Shaping a minibinder for a DUF1579 protein

The target was a DUF1579 domain-containing protein from Actinomycetota, and the sequence used may represent only one domain of it.

Target sequence: MATEMTNPALAEVSFLVGDWEMTLARASFLPSKDDVVHGHVEFRPIEEGTLLAMRQGVEPPKPPAATWVIGRDESRDVYTVLYSDSRGVSRVYEMTLSNREWRIWRENLEFSQRFEATVSADHNEIMGRWEKCASDGAWEHDFNIAYTRESPNRAVR

The site examined combined strands and loops. The strands supplied nonpolar residues such as M22, L24, V37, F143 and I145, along with the basic R91 and K132. The loops included S28 to P31, K62 to A65, and R87.

The starting binder had 76 residues and could not be placed reliably on the target.

Starting sequence: MSDREYVLFFLFMGGFPGPSDPELGRRVFRAVREMDDEEFDEFERGVEELFEAGASPEELEEFLREFVEEFERERA

Structure prediction before any mutation:
Amino acid sequence: MATEMTNPALAEVSFLVGDWEMTLARASFLPSKDDVVHGHVEFRPIEEGTLLAMRQGVEPPKPPAATWVIGRDESRDVYTVLYSDSRGVSRVYEMTLSNREWRIWRENLEFSQRFEATVSADHNEIMGRWEKCASDGAWEHDFNIAYTRESPNRAVR
Amino acid sequence: MSDREYVLFFLFMGGFPGPSDPELGRRVFRAVREMDDEEFDEFERGVEELFEAGASPEELEEFLREFVEEFERERA
Repeated sequence: MATEMTNPALAEVSFLVGDWEMTLARASFLPSKDDVVHGHVEFRPIEEGTLLAMRQGVEPPKPPAATWVIGRDESRDVYTVLYSDSRGVSRVYEMTLSNREWRIWRENLEFSQRFEATVSADHNEIMGRWEKCASDGAWEHDFNIAYTRESPNRAVR
Repeated sequence: MSDREYVLFFLFMGGFPGPSDPELGRRVFRAVREMDDEEFDEFERGVEELFEAGASPEELEEFLREFVEEFERERA
């Protein structure tokens, strides 16, 4: 069964397809700098390869912790990400990925977020961070996050 | 990933407790790490019930605050 993205507007993000280990560190809720939280995400084509979906925490029987749907209006140079999670949060982010620099952001009067990451040359590792901005207008660190593509035997077979 | 790591990841991704009190997040993290297996099973069940009921972010935060205050009181 074909699993590739077929929409040219999503070509630059098609490498995301697959399974990734996610490691969160340096978050304000972690008691020490050595504490980490591990997670799992998968990216899969949906709607016959015209959109890209991400599911976090998808191992049955538990519901996903978060879901993204990534699309792009071909008339714009940015992607749109519809984010939702099990808490009922729903947000719309803008996204770019080019030259192995991945950025996601959302601006809102009360709470803004942005993400910046670098993708390794072999597309198997992504190292990034999220920042947040409260109503006072100062951007501050939120957490570090890394994605590591899971075993090629799982991802490519 | 351990069940405890999964629950913490599940609770804190997506900006929670980003716009709220980060000290609550640290207290919850410590409590989940330090509680025994019976306490963890009860905590996980409470979290699952809230999600099944469609609890709001505010309801989840109140549950976490009540939980951590009780956990800390029992160990004082």

Every structure and every outcome described here was computed, not measured. Each candidate carried one replacement in the binder and was compared with the best design so far.

1. F9Y added a hydroxyl group to an aromatic ring in the binder's first helix. With the binder's placement uncertain, F9 had no identifiable partners. Predicted affinity stayed about the same, and the starting design was kept. The placement remained uncertain, so the result said little about the ring's surroundings.

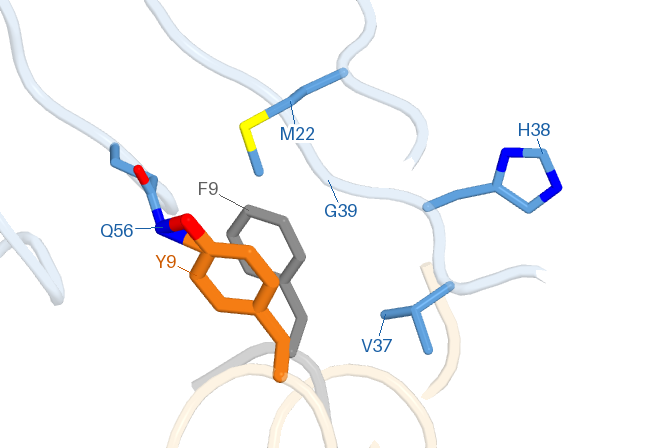
F9Y near target M22, V37, H38, G39 and Q56, with the old side chain gray, the new one orange and target residues blue. Throughout, dashed lines are the polar contacts of just the one model drawn; the description keeps to bonds found in a majority of the models.

2. G25A put a methyl group on a glycine in the second helix, also without known contacts. The candidate was a poorer predicted binder and was dropped. Alanine usually favors a helix but needs more room than glycine, and without a dependable model of the complex the cause stayed open.

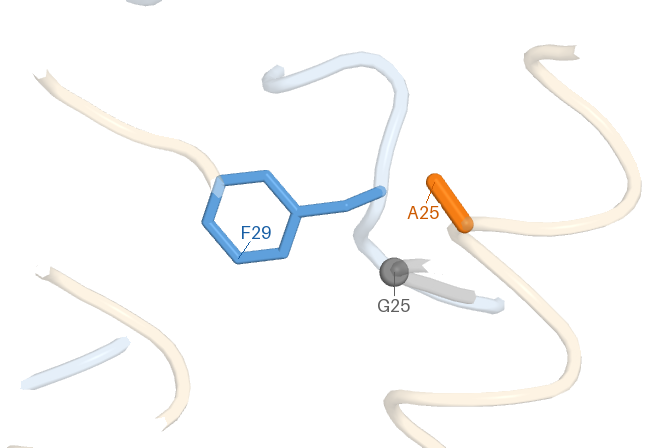
G25A beside target F29.

3. F16H exchanged a loop phenylalanine, whose partners were unknown, for a smaller and more polar ring. This made little difference to predicted affinity, and the replacement was not kept. The binder still had no settled position.

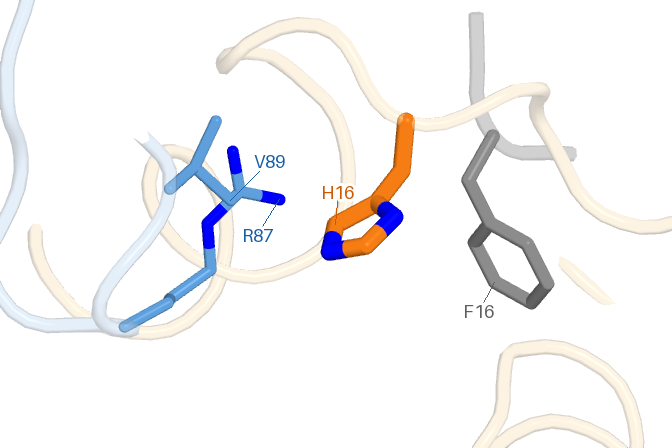
F16H with target R87 and V89, the old binder superimposed on the new pose.

4. F9D replaced the ring of F9, still without assigned contacts, with a short acidic side chain. Predicted affinity decreased, and the starting design remained the best so far. No reliable interface emerged, but the contrast with tyrosine suggested that this position preferred a large ring to a small charged group.

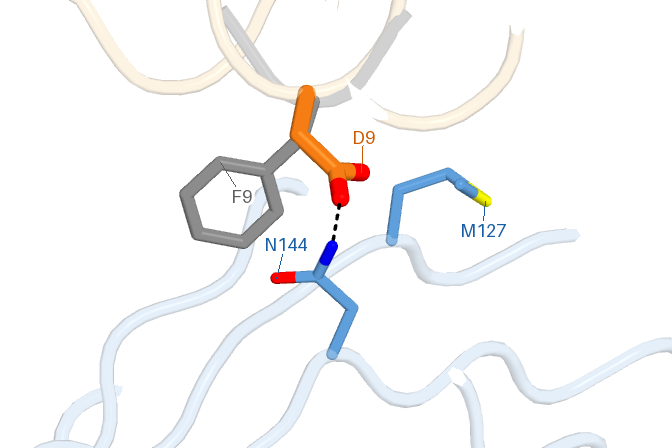
F9D with target M127 and N144, the old binder superimposed on the new pose.

5. R30A removed a long, positively charged side chain with no established partner from the second helix. The candidate was neither a better nor a poorer predicted binder and was set aside. Its position on the target was as uncertain as before.

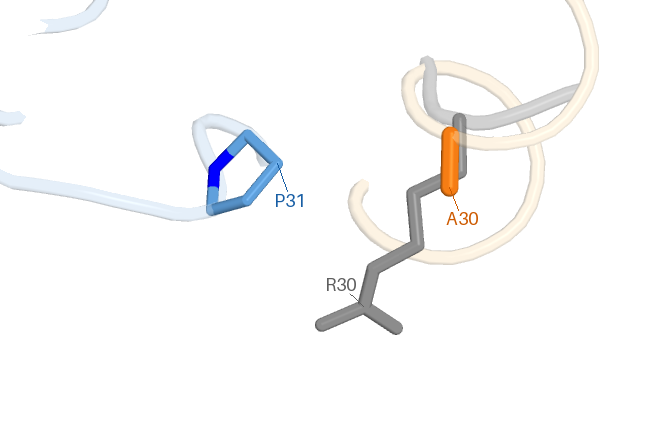
R30A beside target P31.

6. G18M introduced a long nonpolar side chain at a loop glycine for which no contacts could be assigned. A decrease in predicted affinity followed, and the glycine was retained. The binder was again not reliably placed. The loop may have needed glycine's backbone freedom, though no contacts supported that reading.

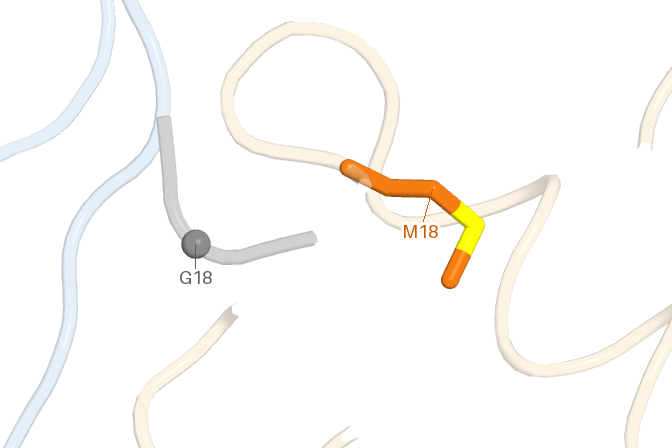
G18M, with the old binder superimposed on the new pose and no target residue close enough to draw.

7. E5D shortened an acidic side chain in the first helix by one methylene group. E5 had no known contacts. Predicted affinity increased greatly, and this candidate became the best design so far. The binder now took a defined position, with D5 lying against target V37 and H38 and forming a hydrogen bond to the H38 backbone. Since the charge was unchanged, reach probably mattered: the shorter side chain may have held its carboxylate at a suitable distance from the target strand.

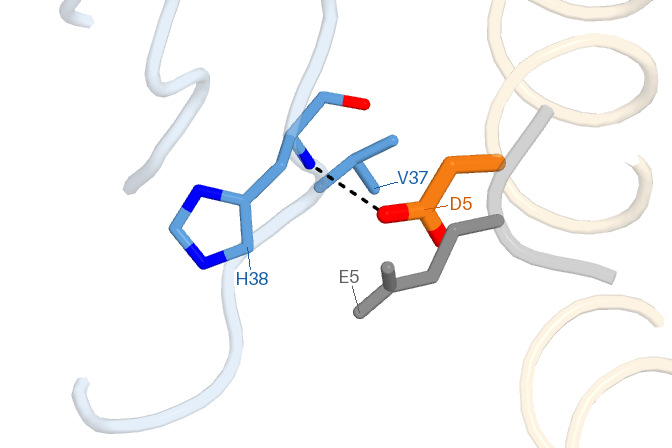
E5D with target V37 and H38.

8. F29M substituted a flexible chain for a ring in the binder's second helix. That ring had rested against target F29, L30, P31, D35 and V37. The result was a poorer predicted binder, and the E5D design stood. The methionine reached only target F29, and the binder moved. Binder M1 lost target G39, H40 and G57, while binder D5 came near the like-charged target D35. A broad ring seemed better able than methionine to span this loop and the neighboring strand.

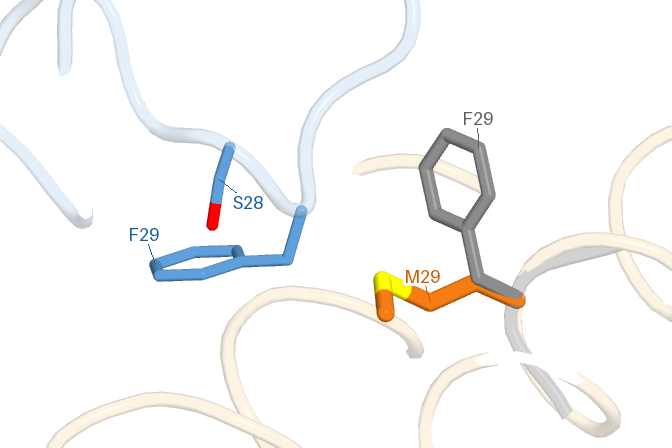
F29M with target S28 and F29, the old binder superimposed on the new pose.

9. P19S replaced a loop proline that had no consistent contact with the target. There was a large increase in predicted affinity, making E5D/P19S the best design so far. S19 formed a hydrogen bond to target K132, and the binder settled differently. Binder Y6 left target K62 for P64, where it also made a backbone hydrogen bond, and binder F9 reached target I145. Some contacts of binder M1 and D5 were lost. Serine offers a hydroxyl and a less constrained backbone, so the gain could have come from the new bond, the reseating or both.

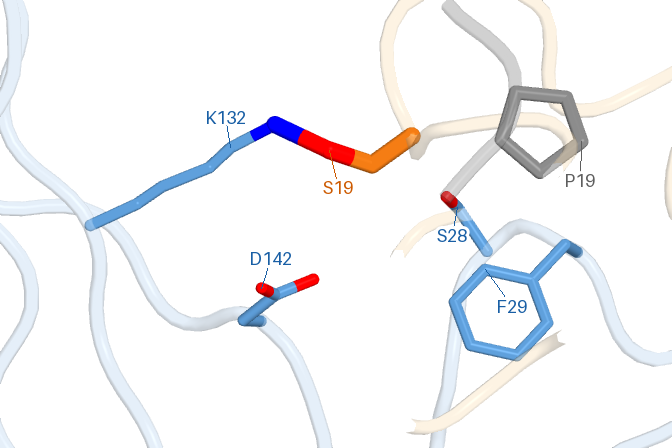
P19S with target S28, F29, K132 and D142, the old binder superimposed on the new pose.

10. E48T put a short, branched, neutral residue in the third helix, where the glutamate had lain against target K62 and P63. Predicted affinity decreased, so E48 was kept. Threonine touched only P63. Although binder D3 gained a salt bridge with K62, binder F10, F12 and V47 lost their contacts with target Q56, L30 and P64, respectively. Glutamate's length and negative charge probably suited the lysine better, and threonine is also less favorable in a helix.

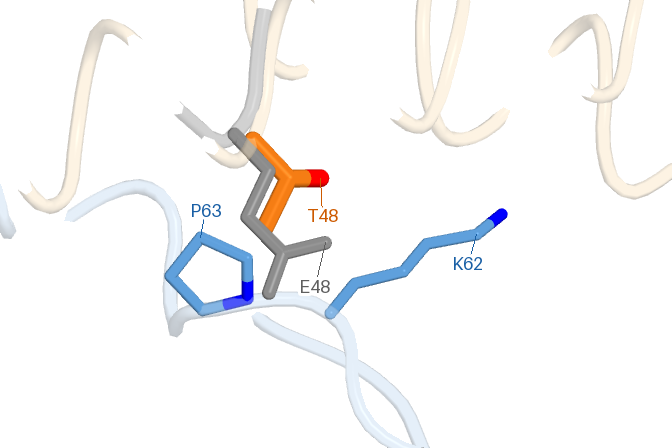
E48T with target K62 and P63.

11. F9L kept position 9 nonpolar but removed its ring, which by then contacted target M22, L24, V37, H38, G39, Q56 and I145. This candidate was a much poorer predicted binder and was discarded. Leucine reached only M22, L24 and V37. Binder F12 also lost target L30 and V37, and new contacts by binder M13 and F51 did not compensate. Together with the earlier tyrosine and aspartate results, this suggested that the position needed the size and flat shape of an aromatic ring to cover the strands.

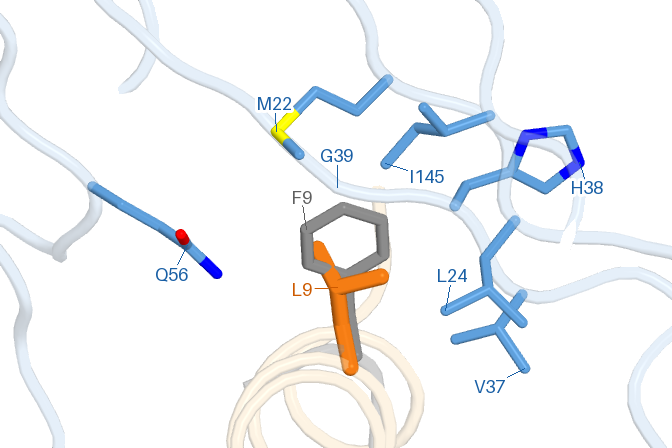
F9L with target M22, L24, V37, H38, G39, Q56 and I145.

12. P22M exchanged a proline in the second helix, which touched target S28, for a longer and more mobile side chain. Predicted affinity decreased sharply, and the proline stayed. Methionine still touched S28, but the hydrogen bond from binder S19 to target K132 disappeared, as did the contacts of binder F12 with target L30 and V37. The rigid proline may have served mainly to hold the nearby binder residues in place.

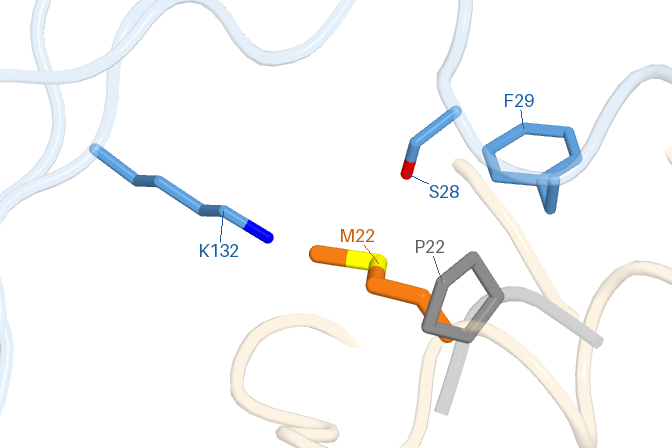
P22M with target S28, F29 and K132.

13. A55K placed a long, positive side chain at a loop alanine that only grazed target R87. The candidate proved a poorer predicted binder and was not carried forward. Lysine found no lasting partner. Binder F51 gained target S86, but binder F12 and V47 lost target L30 and P64. Either the added bulk or repulsion from R87 could have contributed.

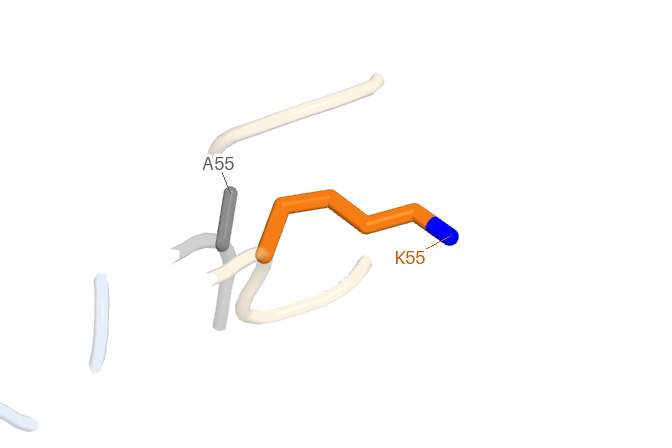
A55K, with no target residue close enough to draw.

14. F16P put proline into the loop after the first helix, where the phenylalanine had leaned on target R87. Predicted affinity decreased greatly, and E5D/P19S remained the best design so far. Proline made only marginal contact with R87, and the binder changed position. Despite new contacts elsewhere, binder Y6 lost target P64 and binder F9 lost target I145. A flat ring can pair well with arginine, whereas proline lacks that face and restricts the backbone. Either difference fitted the neutral result for histidine, although that came before the binder had a defined position.

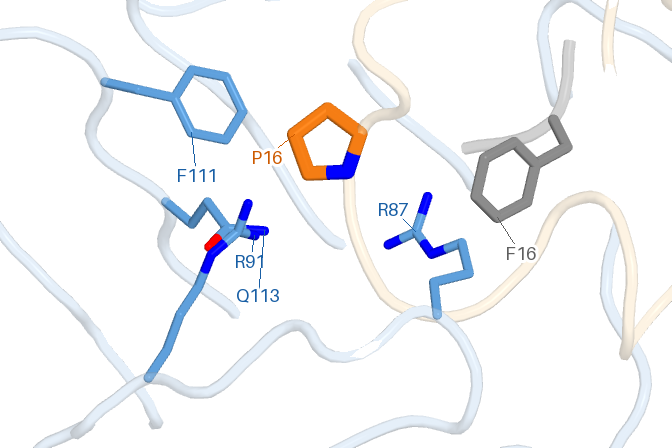
F16P with target R87, R91, F111 and Q113, the old binder superimposed on the new pose.

15. A55L gave the alanine at the fringe of target R87 a larger, uncharged side chain. It yielded a poorer predicted binder and was dropped. Leucine made no stable target contact. Binder E48 gained a salt bridge with target K62 but lost P63, while binder F10 and V47 lost target A66 and P64. Since lysine and leucine both lowered predicted affinity, size was a likelier shared cause than charge.

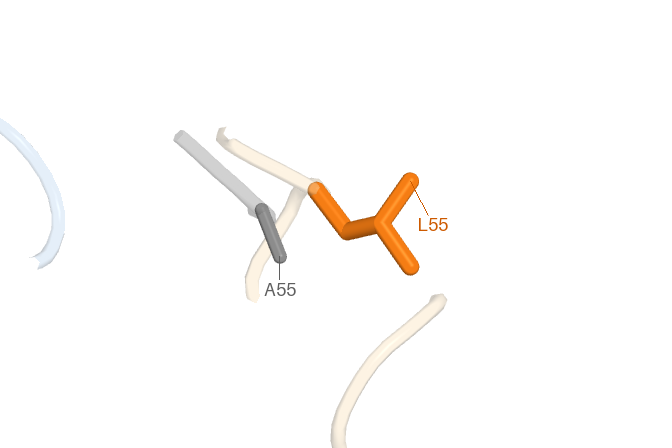
A55L, with no target residue close enough to draw.

16. P57E introduced a negative charge in the fourth helix, at a proline with no regular target contact. Predicted affinity increased, and the replacement was kept. E57 formed a salt bridge with target R91. Glutamate probably helped by reaching a complementary charge from a position that had contributed nothing directly.

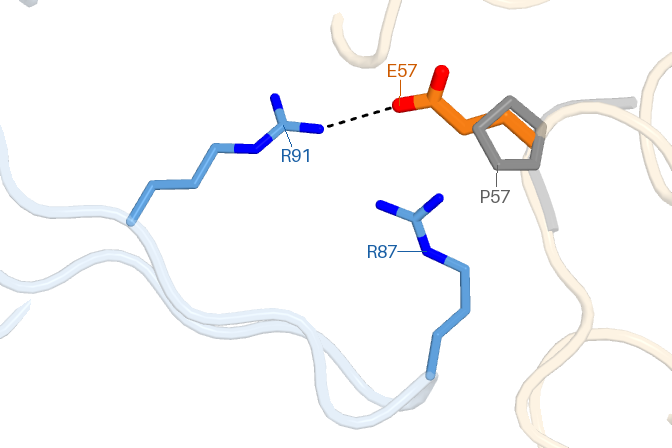
P57E with target R87 and R91.

The best design overall was E5D/P19S/P57E. It was a far better predicted binder than the start, and its interface was modelled with confidence.

Final sequence: MSDRDYVLFFLFMGGFPGSSDPELGRRVFRAVREMDDEEFDEFERGVEELFEAGASEEELEEFLREFVEEFERERA

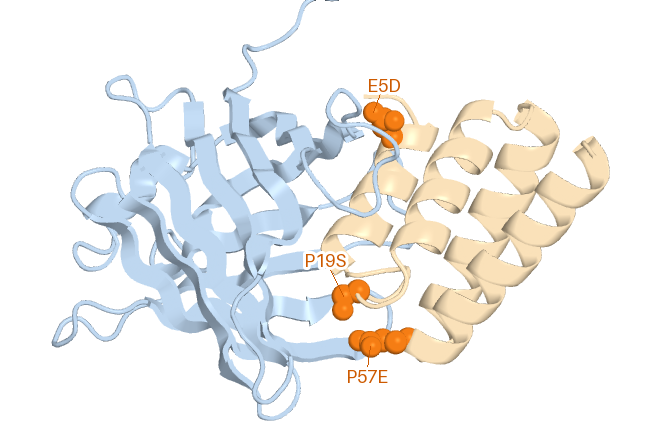
The final complex, with the target pale blue, the binder pale orange and the side chains that differ from the start as orange spheres.

For this target, the predictions favored an aromatic core bordered by well-placed polar groups. Binder F9 covered the strands around target M22, L24, V37 and I145, and binder F29 spanned target L30 to V37 at the loop's edge. Binder F16 lay against target R87. In the final model, binder Y6, F10 and F51 also gathered around target P64, while binder F12 and M13 extended the nonpolar surface, though none of these was varied.

Around that core, the predictions favored a short acid at binder position 5 for the backbone of target H38, and glutamates at 48 and 57 facing target K62 and R91. Serine was preferred to proline at 19, although its bond to target K132 was not among the final model's contacts. The changes to avoid were nonaromatic replacements at binder positions 9, 16 and 29, loss of the proline at 22, a short neutral residue at 48, and bulk at 55. On weaker evidence, the predictions also favored keeping the binder's glycines at 18 and 25.